# Remodelling a nanobody against an archease domain-containing protein

## The target surface and the starting binder

The surface covered by the binder was a mixed face of an archease domain-containing protein from an Acidimicrobiia bacterium. It combined a helix lined with acidic residues, a set of strands and the loops beside them. The binder was a nanobody, a single antibody domain that reaches its target mainly through three loops, CDR1 to CDR3. Structures and binding outcomes alike were computed, the outcomes from predicted interface scores, and nothing was measured.

Target sequence: MDAYRQIAPTVFVAFGVTLPELFEHAASAGFSLVADPATITPTYSWPVVAPGDTMDELLVNWIGELALVAHEEGIVPSFFVVDRLEEGGVQGSLSGLPRDQEDTGGRLHGLTDPKPSIVVVPDGFWAEVHFDHRQ

Starting binder sequence: QVQLQESGGGLVQPGGSLRLSCAASGRIDNALRMSWFRQAPGKEREFVAVAMVGNGRTFYADSVQGRFTVSRDDAKNTVYLQMNSLKPEDTAVYYCAIAIQFGPYRPERYWGQGTQVTVSA

Modelled complex:
């Protein structure tokens, strides 16, 4: 199963063998709208922490927090790690390069409706994720 | 516009305690969560603790788990950080932040001015 597959301009299906992997792949899907990850060496890393009551809410808040940190720190991220994913919170990092003046990929703000619903299957987890991406 | 006012910082000896407050005002009706971050000299700003609005759920950085407690007073729109068993490594400017939802799942974050906490003998 591929890490993610684009099914509409701002809509992806993300997959992971584990929930942390699903979260990482959903992040990669969203930020692929901003920049081609193959062009962004993940040189600088920032910690990211997000709370939530359910796994679906944690996924929403994970993407939202990544978008906030990337914006606040001026980073175009290409690599995402989930170190801990537990009831109540997710901890990890984003890595990438500083934005430059030639950045034409817009901004990822987070997810949008409909809220993701993580599906458990024998081989892992998938979710359809709808991104709020603005040029 | 959103305004955040931190208070409660100061100088304290190792092992001591401080309580930080942060009062939020302005356009805060759709607040998602209130957070504490800190930045030590020469280091990146790092997450400390977060309280979700509405349900009281909290989450902590590993380095402060068990020593710090975050709480909210919903009536006052104020978040607190009770810091116990303070160590020199906790010396930093502490920032309050509030995440507010605009549209579905689109957070924007606003920051306070910061309050200095210094832990030294």
């Amino acid at each position: 199963m591929d890490a993610y597959r684009q099914i509409a301009p701002t809509v992806f299906v993300a997959f992971g063998v584990t929930l942390p992997e699903l979260f990482e792949h959903a992040a990669s899907a969203g930020f692929s709208l901003v920049a081609d990850p193959a062009t962004i060496t993940p040189t600088y890393s920032w910690p990211v922490v997000a709370p939530g009551d359910t796994m679906d809410e944690l996924l929403v808040n994970w993407i939202g927090e990544l978008a906030l940190v990337a914006h606040e720190e001026g980073i175009v991220p290409s690599f995402f790690v989930v170190d801990r994913l537990e009831e109540g919170g997710v901890q990890g990092s984003l890595s990438g390069l500083p934005r430059d003046q030639e950045d034409t990929g817009g901004r990822l703000h987070g997810l949008t409706d409909p809220k993701p619903s993580i599906v458990v299957v024998p081989d892992g987890f998938w979710a359809e994720v709808h991104f709020d991406h603005r040029q | 516009q959103v305004q955040l006012q931190e208070s409660g910082g100061g100088l304290v000896q190792p092992g001591g305690s401080l309580r930080l407050s942060c009062a939020a005002s302005g356009r805060i009706d759709n607040a998602l969560r209130m957070s504490w971050f800190r930045q030590a000299p020469g280091k990146e700003r790092e997450f400390v603790a977060v309280a979700m609005v509405g349900n009281g759920r909290t989450f902590y950085a590993d380095s402060v788990q068990g020593r710090f407690t975050v709480s909210r007073d919903d009536a006052k729109n104020t978040v607190y950080l009770q810091m116990n068993s303070l160590k020199p490594e906790d010396t930093a400017v502490y920032y309050c932040a509030i995440a507010i939802q605009f549209g579905p799942y689109r957070p924007e974050r606003y920051w306070g001015q910061g309050t200095q906490v210094t832990v030294s003998a």

Residues are numbered sequentially along each chain, not by an antibody scheme. In the starting model, CDR2 lay over target residues Val49 to Asp53 and the strand around Gly89. Binder Arg33 (CDR1) and Arg109 (CDR3) faced the acidic helix, where both paired with target Glu65. The rest of CDR3 reached target Leu68 and the loop from Leu111 to Lys115. This design was the first baseline.

## The strand edge and the acidic helix

The first variant carried Phe59Tyr + Pro104Thr. Binder Phe59, in CDR2, had packed on target Val49, Gly88, Gly89 and Gln91, while Pro104, in CDR3, had rested on target Asp113. Swapping in both substitutions was predicted to leave a much weaker binder of the target, and the baseline stood. The model gave no reliable placement for the pair, so the contacts cannot explain the drop or divide the blame.

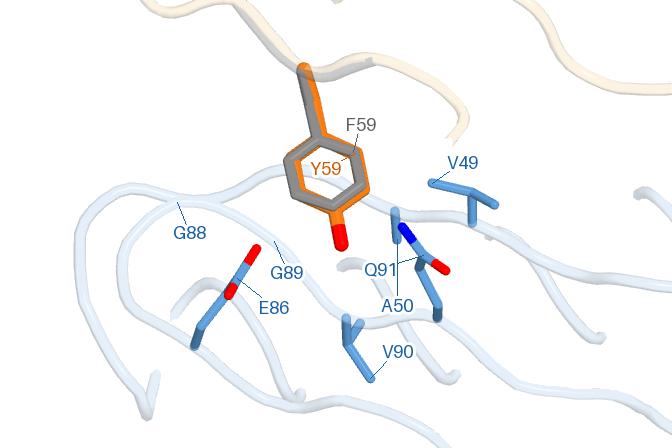
Phe59Tyr, with the old side chain in gray, the new one in orange and target residues including Val49, Gly88, Gly89 and Gln91 in blue, laid onto the earlier design's pose. Only one of the repeated predictions is pictured each time, with dashes for its possible hydrogen bonds; only those that persist from model to model count as bonds in the text.

The next variant combined Glu108Trp + Arg109His, both in CDR3. Glu108 had formed a salt bridge with target Arg107; Arg109 had bridged target Glu65 and Glu72 and packed on Leu68. With these substitutions, the binder was expected to bind far less tightly, and it was set aside. Again no dependable pose emerged. One plausible reason is the loss of charge: tryptophan is neutral, and histidine is at best a weaker positive partner for two glutamates.

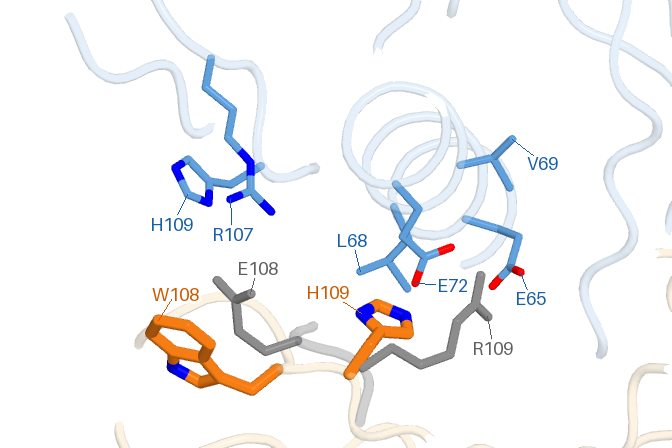
Glu108Trp and Arg109His laid onto the earlier design's pose, with target Glu65, Leu68, Glu72 and Arg107 among the residues drawn.

## The base of CDR3 and the CDR1 contact

Gln101Arg was tried alone. Gln101, in CDR3, had no steady contact with the target. Carrying the arginine, the binder was predicted to attach to the target much less firmly, and the baseline was kept. Arg101 found no steady partner either, and the salt bridge between binder Arg106 and target Asp132 disappeared. That lost charge pair may have contributed, but the contacts do not account for so large a fall.

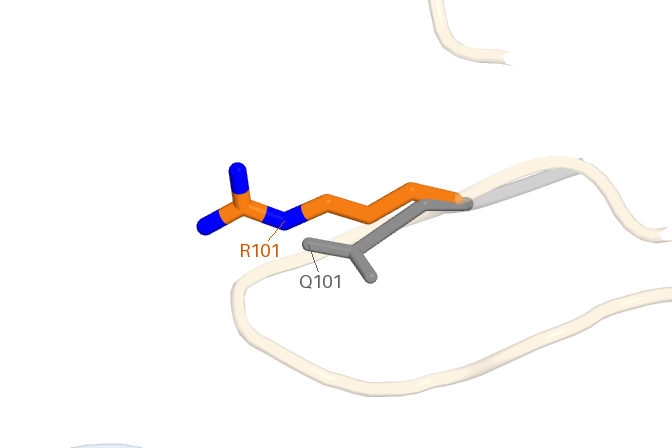
Gln101Arg in close-up, with no target residue near enough to be drawn.

Ala99Val, also a single substitution in CDR3, enlarged a small side chain that had made no steady target contact. Binding-wise, the variant was predicted to be improved, and it became the new baseline. Val99 now packed on target Leu68. The likely reason is simple: a larger nonpolar side chain had met a nonpolar partner.

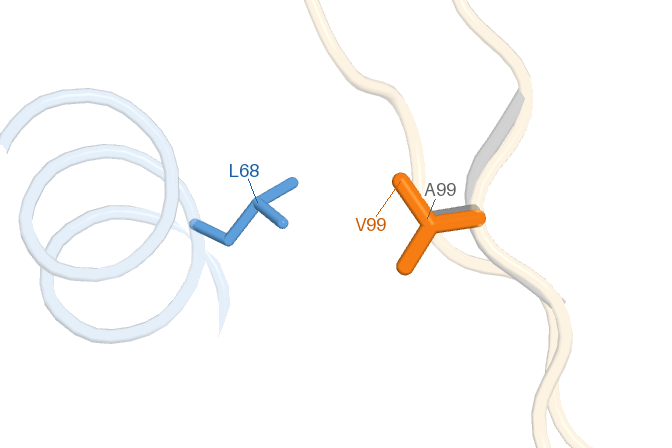
Ala99Val beside target Leu68.

Arg33Tyr + Gln101Arg was then built on that baseline. Arg33 had packed on target Pro51 and bridged Glu65, while Gln101 was still without a steady contact. The predicted consequence for complex formation with the target was a gain, so both substitutions were carried forward. Tyr33 packed on Pro51, Asn61 and Glu65 and kept a polar link to Glu65 through a hydrogen bond. Arg101 still touched nothing steadily. Elsewhere, binder Arg45 gained a salt bridge with target Glu73, while Glu108 lost its bridge to Arg107. Tyrosine's broader packing probably helped, but the pair was not separated.

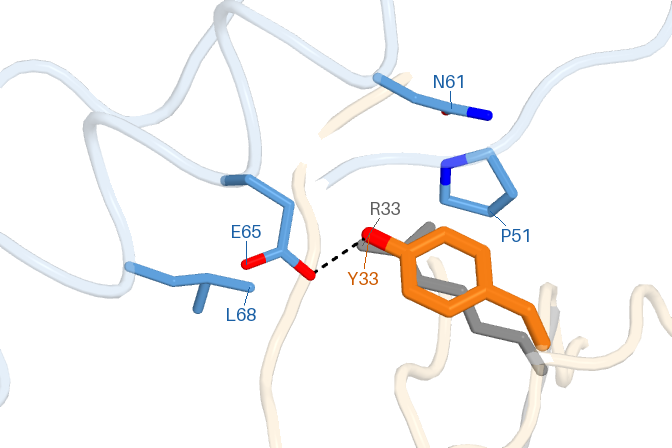
Arg33Tyr with target Pro51, Asn61, Glu65 and Leu68.

## The charged side of CDR2

Arg57Tyr altered a CDR2 residue that had formed salt bridges with target Asp53 and Glu87 and packed on Glu87 and Gly88. The variant was annotated, by prediction, as affinity-preserving, and the baseline did not change. Tyr57 packed only on Asp53, although binder Phe59 added a contact with target Val90. Aromatic packing may have roughly offset the lost charge pairs.

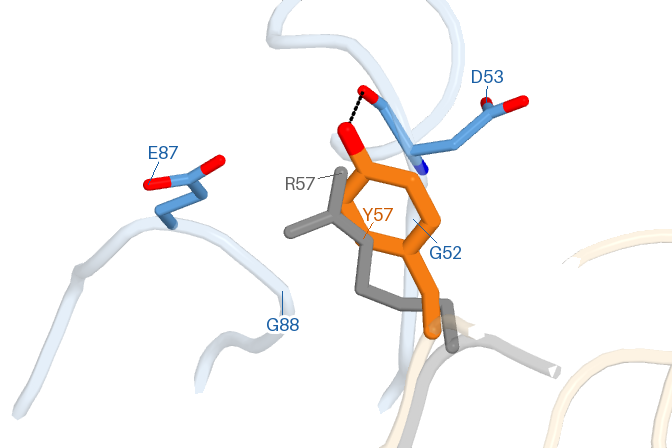
Arg57Tyr near target Gly52, Asp53, Glu87 and Gly88.

## CDR1 and CDR3 around the helix

Tyr33Val + Arg109Trp changed two residues facing the helix. Tyr33 had packed on target Pro51, Asn61 and Glu65 and hydrogen-bonded to Glu65; Arg109 had bridged Glu65 and Glu72. Swapping in this pair was predicted to leave a far weaker binder of the target, and it was rejected. The interface could not be modelled with confidence. Both replacements are nonpolar or nearly so, and would be poor substitutes for polar partners of glutamate.

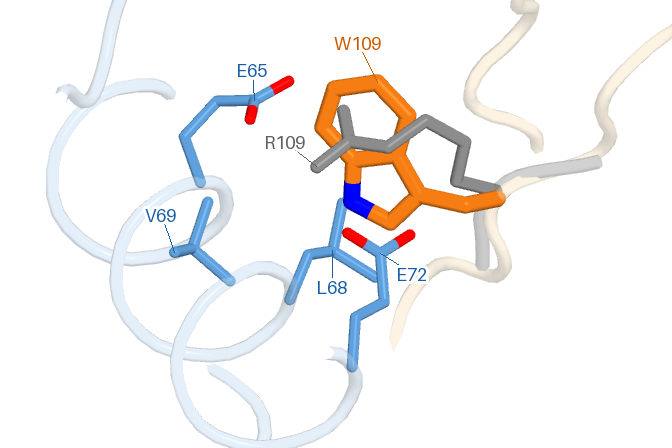
Arg109Trp laid onto the earlier design's pose, with target Glu65, Leu68, Val69 and Glu72.

Tyr33Ser + Tyr105Leu followed. Tyr33 had the contacts just described, and Tyr105, in CDR3, had packed on target Val60, Leu111, Thr112, Asp113 and Lys115. With both substitutions, the binder was expected to bind less tightly, and the baseline remained. Ser33 only grazed Pro51, whereas Leu105 kept all its predecessor's contacts except Asp113. The small serine is the likelier weak point, though the pair leaves this unproven.

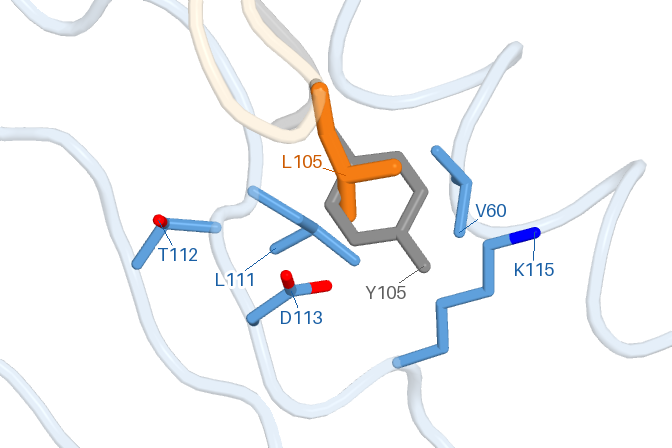
Tyr105Leu with target Val60, Leu111, Thr112, Asp113 and Lys115.

Val99Thr + Pro107Arg altered two CDR3 residues that shared target Leu68; Pro107 also packed on Gly64. Carrying them, the binder was predicted to attach to the target with equal firmness, so neither was adopted. Thr99 made only marginal contact with Glu65 and Leu68, while binder Arg107 hydrogen-bonded to Asn61 and packed on Asn61 and Gly64. The new polar contact may have compensated for weaker nonpolar packing.

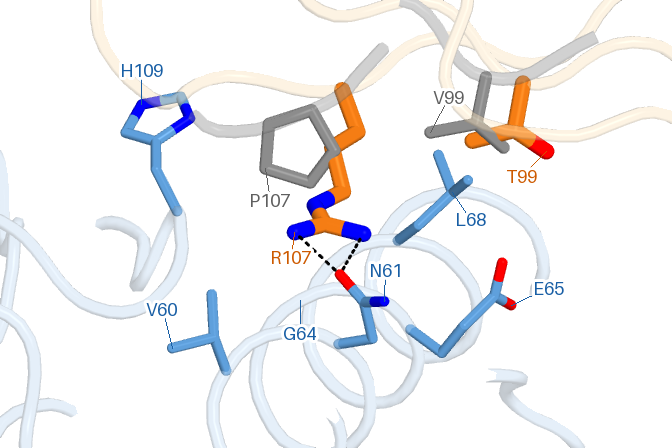
Val99Thr and Pro107Arg near target Asn61, Gly64, Glu65 and Leu68.

## The tip of CDR3

Tyr105Arg replaced the aromatic ring that had packed on target Val60, Leu111, Thr112, Asp113 and Lys115. Binding-wise, the variant was predicted to be unchanged, and the baseline was retained. Arg105 packed on Thr112 and Lys115 and formed a salt bridge with Asp113. This opposite-charge pairing plausibly made up for the narrower packing.

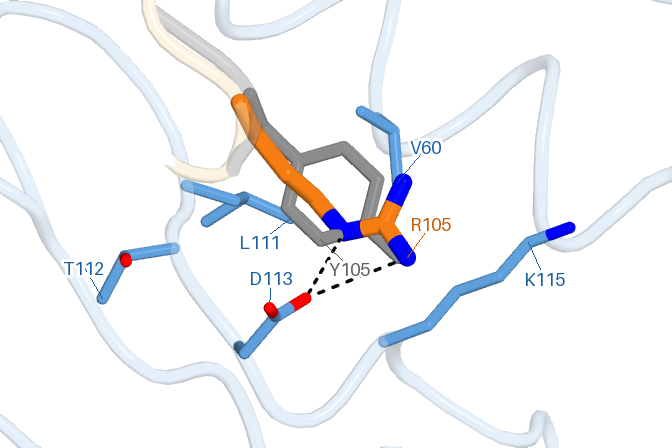
Tyr105Arg with target Val60, Leu111, Thr112, Asp113 and Lys115.

Met52Leu + Arg106Gly joined a CDR2 change to one in CDR3. Met52 had packed on target Pro51 and Gly52; Arg106 had packed on His109 with the like-charged Arg134 close by. The predicted consequence for complex formation with the target was a gain, and the variant became the baseline. Leu52 kept its contacts and added Asp53, while the backbone of Gly106 hydrogen-bonded to Asp132. Binder Arg101 now formed a salt bridge with target Asp113, and Tyr105 lost its packing on Val60. Relief from the like charge near Arg134 may have helped, but the two substitutions were never tested apart.

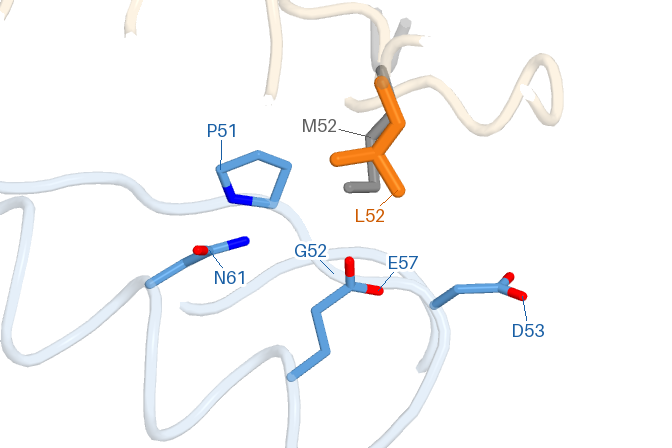
Met52Leu near target Pro51, Gly52, Asp53, Glu57 and Asn61.

Tyr105Trp was tried on this baseline, in which Tyr105 made only marginal contact with target Leu111, Asp132 and Arg134. The variant was annotated, by prediction, as affinity-preserving, and was not carried forward. Trp105 made similarly slight contacts, with Thr112 added. A larger ring probably had little to gain where the side chain was so lightly engaged.

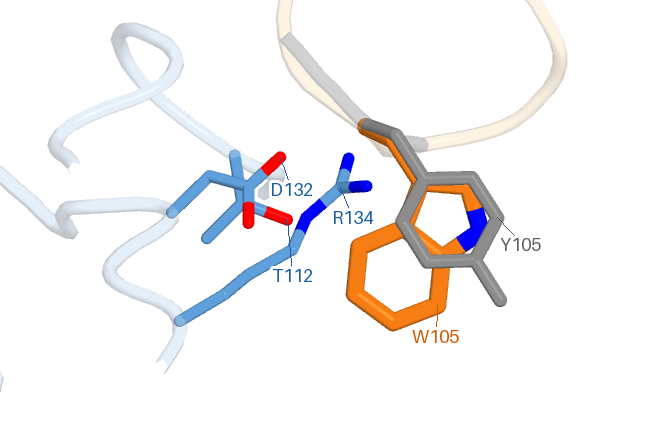
Tyr105Trp with target Thr112, Asp132 and Arg134.

## CDR2 packing and its neighbours

Leu52Tyr + Arg109His changed the CDR2 residue packed on target Pro51, Gly52 and Asp53, together with the arginine bridging Glu65 and Glu72. Swapping in both was predicted to leave a much weaker binder of the target, and the baseline held. No trustworthy pose was obtained. The weaker positive charge at position 109 may have contributed, but the effect of Tyr52 could not be separated.

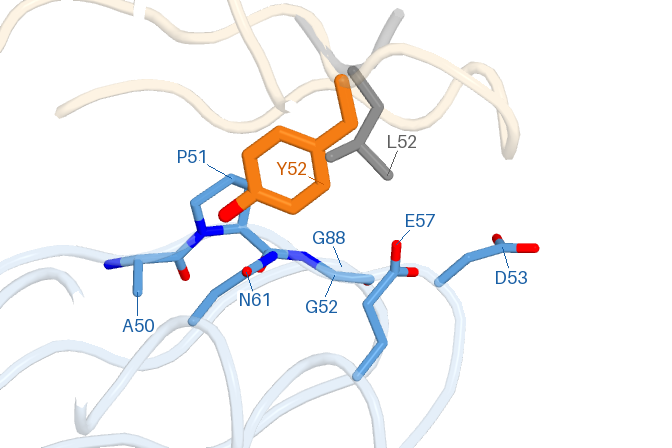
Leu52Tyr laid onto the earlier design's pose, with target Pro51, Gly52, Asp53, Glu57 and Asn61 among the residues drawn.

Tyr33Glu + Leu52Tyr placed an acid where Tyr33 had met target Glu65, and again replaced Leu52. With these substitutions, the binder was expected to bind far less tightly, and it was rejected. Glu33 sat close to the like-charged Glu65. Tyr52 did make contacts, packing on Val49, Ala50 and Pro51 and hydrogen-bonding to the backbone of Ala50, but binder Phe47 and Val50 lost theirs. Repulsion between the two acids is a likely contributor.

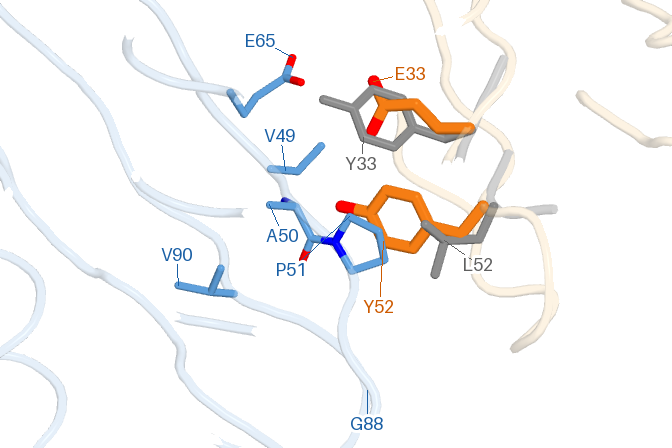
Tyr33Glu and Leu52Tyr, with the old binder laid onto the new pose, near target Val49, Ala50, Pro51 and Glu65.

Val50Met + Tyr105Asp paired a CDR2 residue packed on target Pro51 with the lightly engaged Tyr105. Carrying both, the binder was predicted to attach to the target less firmly, and the baseline stayed in place. Met50 packed on Val49, Ala50 and Pro51, so contact was not lacking there. Asp105, however, lay near the like-charged Asp132, which may explain the decline.

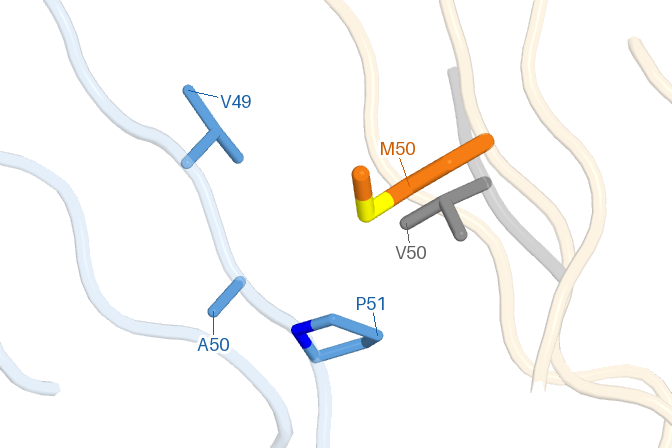
Val50Met with target Val49, Ala50 and Pro51.

## The best design

The best design overall was the variant that introduced Met52Leu + Arg106Gly. It also carried Ala99Val, Arg33Tyr and Gln101Arg, and was predicted to bind far better than the starting binder.

Final binder sequence: QVQLQESGGGLVQPGGSLRLSCAASGRIDNALYMSWFRQAPGKEREFVAVALVGNGRTFYADSVQGRFTVSRDDAKNTVYLQMNSLKPEDTAVYYCAIVIRFGPYGPERYWGQGTQVTVSA

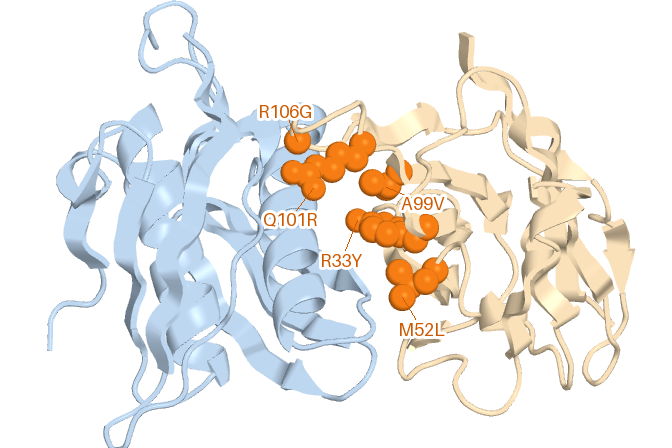
The whole final complex, with the target in pale blue, the binder in pale orange and the side chains that differ from the start as orange spheres.

## What this target wants from a binder

The predictions favor an aromatic, polar-capable residue at binder position 33, where tyrosine can pack on target Pro51 and Asn61 and hydrogen-bond to Glu65. Valine, serine and glutamate all accompanied losses there, though always with a second substitution. They also favor keeping Arg109 opposite Glu65 and Glu72: each variant that replaced it fell sharply, again never alone.

Position 99 gives the cleanest lesson, since valine improved the prediction by itself, apparently by packing on Leu68. At position 52, a compact nonpolar side chain suits Pro51 and Gly52; leucine arrived with a gain and tyrosine with two large losses, all in pairs. Glycine at 106 is supported only alongside Leu52. Arginine at 101 depends on context: it was harmful alone in the starting design, but present in both later gains.

Positions 57 and 105 are more forgiving. Tyrosine matched arginine at 57, and arginine or tryptophan matched tyrosine at 105. What the predictions advise against is adding acids beside target Glu65 or Asp132, or giving up the positive charge that faces the acidic helix.